# Mutating a minibinder against a cyanobacterial FHA domain protein

The target is an FHA domain-containing protein from Cyanobacteriota: MQSVINQLLYGAAQAPQAITLSLRYLSQDIPVQQWTFTDQAVIKIGRSPDNHIVLHSSVVSRYHLEVRQAASKWKLVNFSNNGTYLQGQPITQASVVDGMIIRLAASGPHLQIHLGTAALNPMFKNGLNHKSIEQAAKAI

The starting minibinder is: MSLEEKAEKLRKVALLVELLFAVVNELREGKEFDKAEYLRIVERLESNVKSPELKAMAEIVKAKVRGGIGLDEKIQKKFDNHEALEKEVEKEVQ

All structures and binding effects described here are predicted by computation, and none has been measured.

1. What does Glu18→Tyr/Arg44→Gly do to the starting design, our first reference? It scores below it. Glu18, on helix 1, hydrogen-bonds to the target's Tyr25 and rests against its Ile133, while Arg44, on helix 2, hydrogen-bonds to the target backbone at Ala137 and Ile140. Tyrosine is bulkier than glutamate and glycine has no side chain, so both interactions may suffer, though the variant cannot be placed reliably enough to tell.

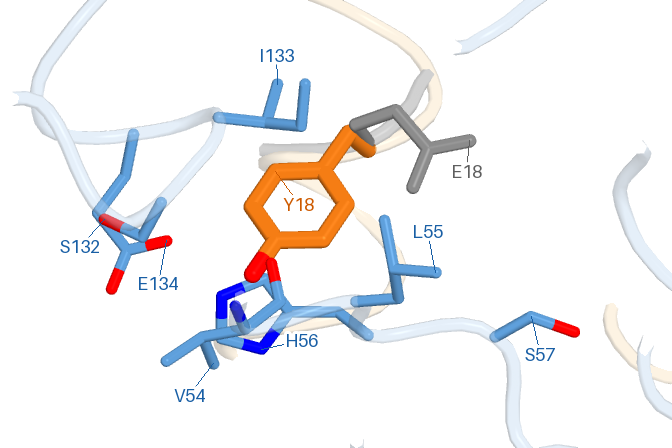
Glu18→Tyr laid onto the reference pose near the target's His56, Ser57 and Ile133, with the old side chain gray, the new one orange and target residues blue. Throughout, dashed lines are the polar contacts of just the one model drawn; only those that persist from model to model count as bonds in the text.

2. How does Glu29→Asp/Glu90→Lys fare? The pair is predicted to be harmful. Glu29 forms a salt bridge with the target's Arg47, and Glu90, on helix 5, hydrogen-bonds to the target's Ser27 and lies against its Gln28. The new pose is uncertain, but aspartate may be too short for the bridge, and lysine cannot accept hydrogen bonds as glutamate does.

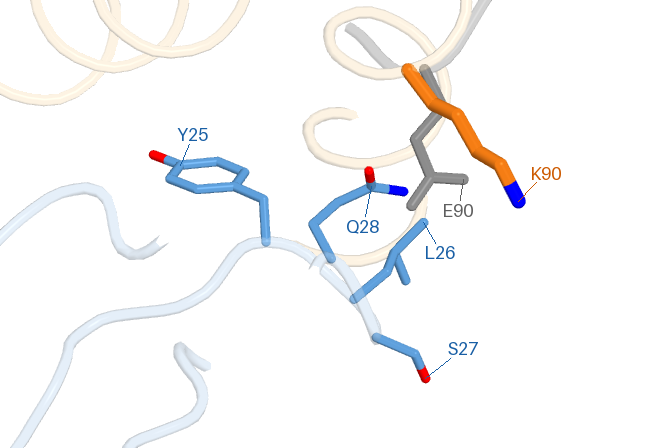
Glu90→Lys beside the target's Tyr25, Leu26, Ser27 and Gln28.

3. And Glu18→His/Glu29→Thr, both on helix 1? This variant is inferior by the score, with no dependable pose. Threonine cannot form the salt bridge to the target's Arg47, and histidine may not reproduce the hydrogen bond to its Tyr25. Either could be responsible.

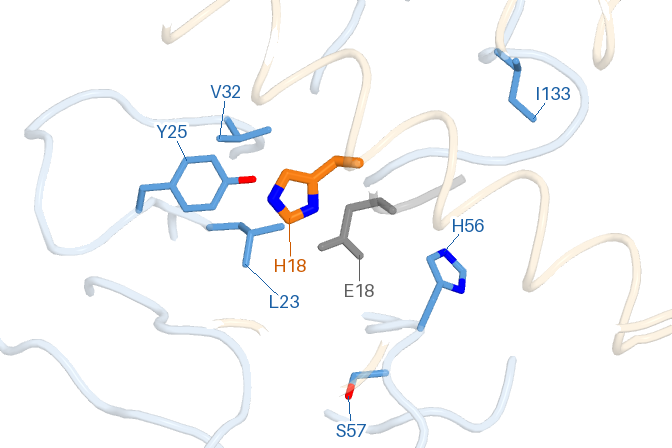
Glu18→His among the target's Tyr25, His56, Ser57 and Ile133.

4. What comes of Leu3→Glu/Phe21→Val? It is computed to be unfavorable, and the binding geometry is left unresolved. Leu3 only grazes the target's Ile30, whereas Phe21 lies against its His56 and Ser57. Trading that broad ring for a small valine seems the likelier cost.

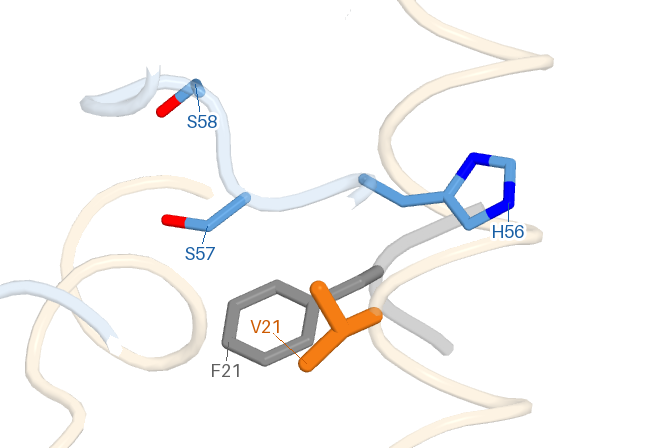
Phe21→Val next to the target's His56, Ser57 and Ser58.

5. What about Glu18→Gln/Phe21→Tyr? These mutations are predicted to weaken binding. Glutamine keeps the shape of the residue facing the target's Tyr25 but drops its charge, and tyrosine adds a hydroxyl to the ring by the target's His56 and Ser57. Without a trustworthy pose, it is unclear which small change matters.

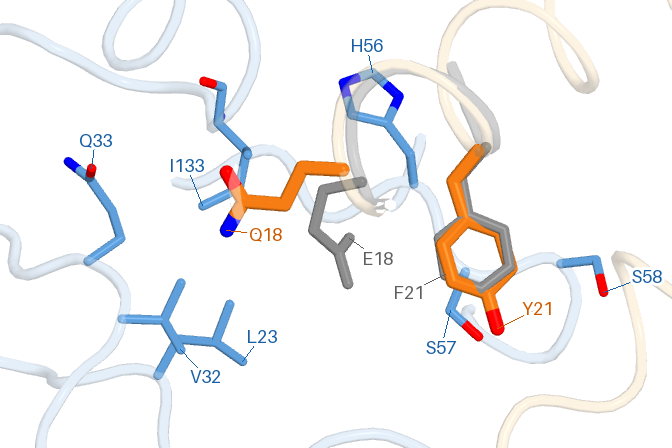
Glu18→Gln/Phe21→Tyr laid onto the reference pose near the target's His56, Ser57 and Ile133.

6. How does helix 5 respond to Glu86→Val/Glu90→Tyr? The variant scores below the reference and has no settled position on the target. Glu86 lies against the target's Tyr25, which valine may struggle to reach, and a bulky tyrosine at 90 may not preserve the hydrogen bonds to the target's Ser27.

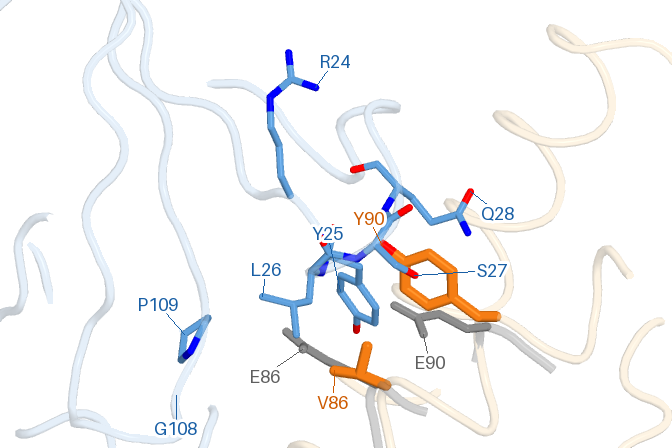
Glu86→Val/Glu90→Tyr laid onto the reference pose along the target's Arg24 to Gln28.

7. What is the effect of Leu15→Arg/Asp80→Tyr? The predicted effect is harmful. Leu15 makes a nonpolar contact with the target's Ala137, and Asp80, on helix 4, hydrogen-bonds to the target's Ser58. A charge at the first site or a large ring at the second could be disruptive, though no reliable pose emerges to show how.

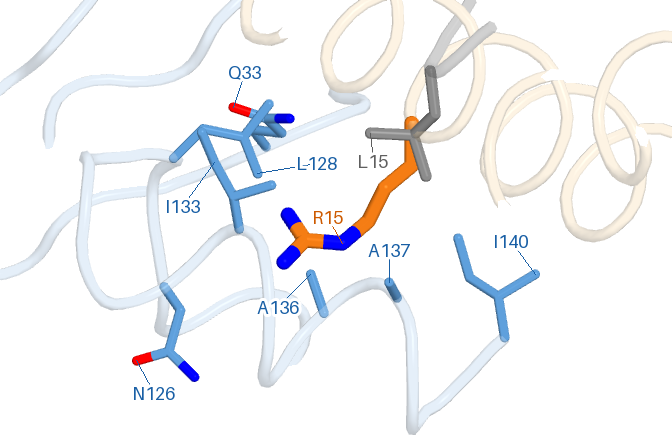
Leu15→Arg near the target's Ile133, Ala136 and Ala137.

8. Where does Glu18→Thr/Asp80→Pro land? It is inferior by the score, again with an uncertain pose. Threonine is probably too short to reach the target's Tyr25. Proline gives up the side-chain hydrogen bond to the target's Ser58 and may also distort helix 4.

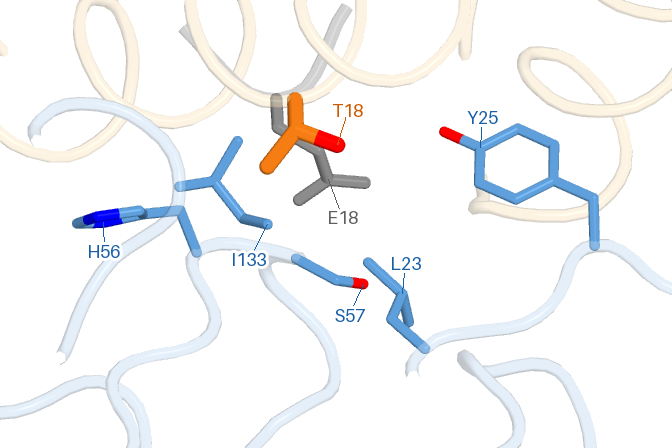
Glu18→Thr laid onto the reference pose near the target's Tyr25, His56 and Ile133.

9. What happens with Leu3→Trp/Ala14→Tyr? The pair is predicted to be harmless, scoring about level with the reference, and is not kept. Trp3 leaves the target's Ile30 for its Asn121. Where Ala14 touched the target's Tyr25 and Val32, Tyr14 meets its Leu23, Val32 and Gln33. Nearby, the binder's Leu10 shifts from the target's Gln28 to its Val32. The start of helix 1 apparently has room for large rings, but they bring no net gain.

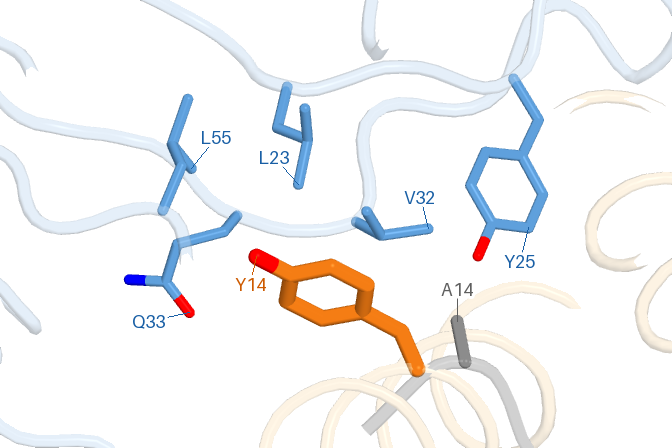
Ala14→Tyr among the target's Leu23, Tyr25, Val32 and Gln33.

10. How does Gly70→Ser/Glu90→Arg compare? It is computed to be unfavorable and yields no convincing pose. Gly70 sits in a loop with no lasting target contact, while Arg90 replaces the acceptor for the target's Ser27 with a positively charged donor. All three variants lacking Glu90 score lower, which suggests that it matters, although each carries a second mutation.

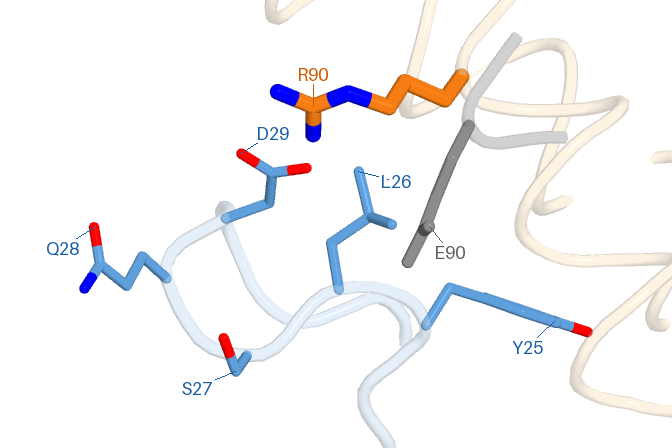
Glu90→Arg beside the target's Ser27, Gln28 and Asp29.

11. What does Leu10→Val/Ile41→Phe bring? The score is essentially unchanged, so the reference stands. Leu10 lay against the target's Gln28 and Ile30, and the shorter valine merely brushes Gln28. On helix 2, Phe41 covers the target's Ile133, Glu134 and Ala137, where isoleucine met Ala137 and Lys138. Packing gained at one site may offset packing lost at the other.

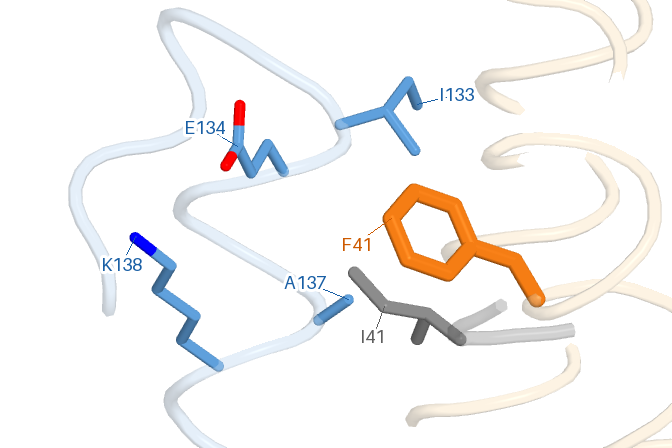
Ile41→Phe against the target's Ile133, Glu134, Ala137 and Lys138.

12. What follows from Leu45→Lys/Glu83→Asp? The variant scores above the reference and replaces it. Asp83, on helix 5, keeps the salt bridge to the target's Arg103 with a shorter side chain that no longer packs against it. Lys45, like the leucine before it, only skims the target around Ala137. The binder's His82 gains a hydrogen bond to the target's Ser57 and Leu10 reaches the target's Tyr25, while Arg44 loses its bond to the target's Ile140. Helix 5 may be seated better, but neither mutation can be credited alone.

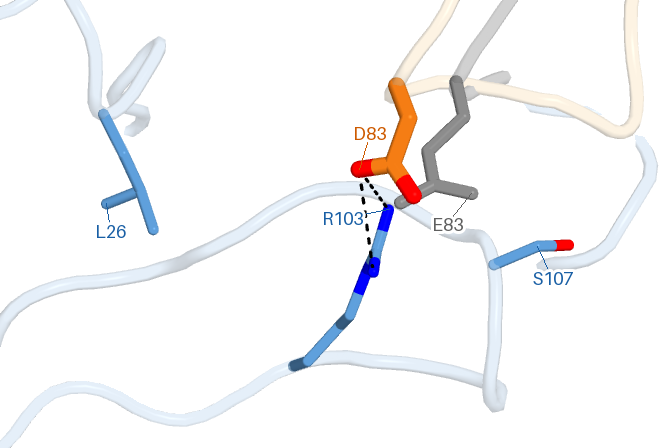
Glu83→Asp near the target's Leu26, Arg103 and Ser107.

13. How does the new reference take Phe21→Val/Asn81→Phe? It is predicted to weaken binding greatly, and no reliable pose remains. As in step 4, valine removes the ring that lies on the target's His56 and Ser57. Asn81, a loop residue in faint contact with the target's Ser107, becomes large and hydrophobic, which could add to the damage.

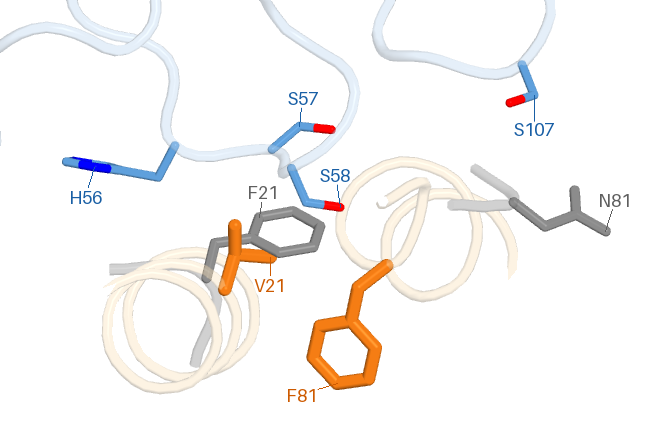
Phe21→Val/Asn81→Phe laid onto the reference pose by the target's His56, Ser57, Ser58 and Ser107.

14. And Leu19→Ile/Leu85→Gln? This pair scores far below the reference, with its placement unresolved. Leu19 rests on the target's Ile133, and isoleucine branches closer to the backbone, which may spoil that fit. Leu85 has no persistent target contact, so a polar glutamine might instead unsettle the binder's own packing. The contacts do not explain so large a drop.

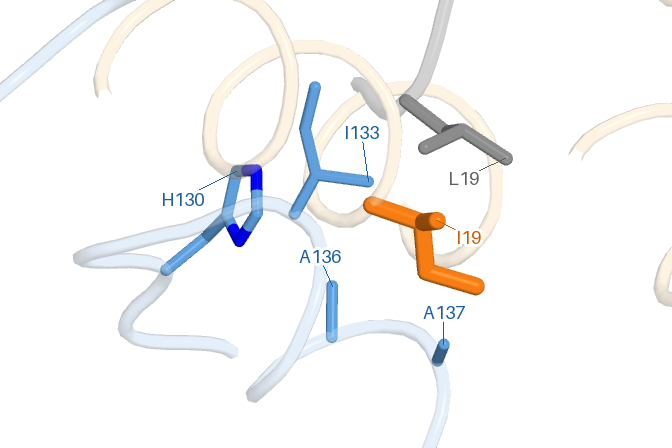
Leu19→Ile near the target's His130, Ile133, Ala136 and Ala137.

15. What does Ala22→Lys/Glu37→Lys do? It is computed to be favorable and becomes the reference. Lys22 keeps alanine's contact with the target's His56 and extends to its Ile140, and the binder's Ile41 shifts from the target's Ala137 to Ile140 too. Position 37, on helix 2, makes no stable target contact before or after. The longer reach at 22 is a plausible cause, though the charge reversal at 37 may contribute.

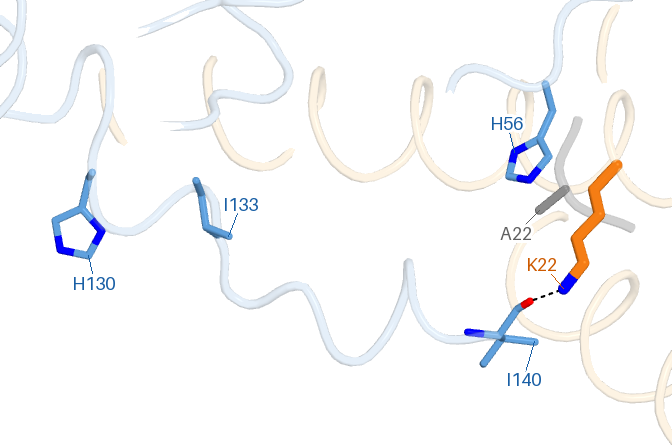
Ala22→Lys among the target's His56, His130, Ile133 and Ile140.

16. What is the result of Asn25→Asp/Leu85→Phe? The variant is far superior by the score, and both mutations are kept. The binder's Asn25 hydrogen-bonded to the backbone of the target's His56, whereas Asp25 packs against the target's Arg47 and forms a salt bridge with it. The binder's Glu18 regains its hydrogen bond to the target's Tyr25, and its Arg11 and Arg28 pick up the target's Leu128 and Ser58, respectively, while a little packing is lost at Leu10 and His82. The new charge pair is the most visible explanation, but Phe85, which stays clear of the target, may help from within the binder.

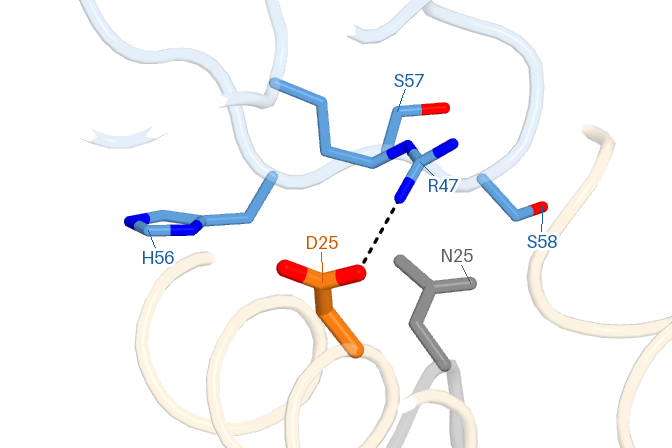
Asn25→Asp beside the target's Arg47, His56, Ser57 and Ser58.

The best design overall is the one from step 16, carrying Ala22→Lys/Asn25→Asp/Glu37→Lys/Leu45→Lys/Glu83→Asp/Leu85→Phe. It scores far above the start, and its interface is predicted with confidence.

Its sequence is: MSLEEKAEKLRKVALLVELLFKVVDELREGKEFDKAKYLRIVERKESNVKSPELKAMAEIVKAKVRGGIGLDEKIQKKFDNHDAFEKEVEKEVQ

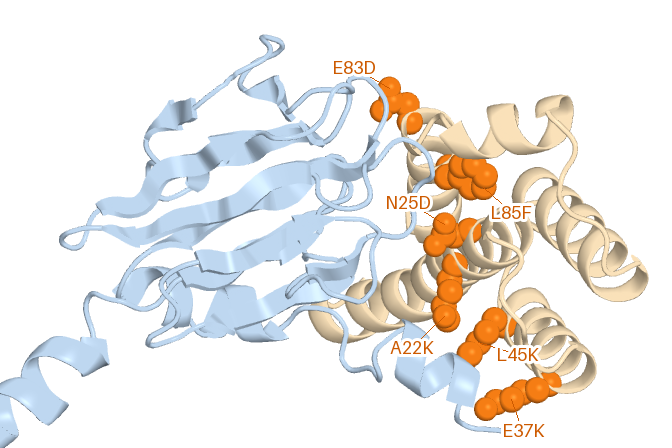
The final complex, with the target pale blue, the binder pale orange and side chains that differ from the start as orange spheres.

So what does this target want? The predictions favor acidic side chains facing its arginines. In the final model, the binder's Asp25 and Glu29 pair with the target's Arg47, Glu29 also reaches Arg62, and Asp83 pairs with Arg103. They also favor a long, positive side chain at binder position 22, where lysine lies on the target's His56 and, in the final model, forms a salt bridge with its Glu134.

The rest of the modelled interface relies on hydrogen-bond acceptors and packing. The binder's Glu18 bonds to the target's Tyr25 and Asp80 to its Ser58, while Glu90 sits at its Ser27. Phe21 and His82 lie against the target's Ser57, and the nonpolar Leu15 and Ile41 cover the target's helix from Ile133 onward.

The predictions argue against replacing binder residues Glu18, Phe21, Glu29, Asp80 or Glu90, since every variant that does so scores lower. They also disfavor pairing isoleucine at 19 with glutamine at 85. Positions 3, 10, 14 and 41 appear more tolerant of changes in size. Because all mutations come in pairs, each of these single-position preferences remains an inference.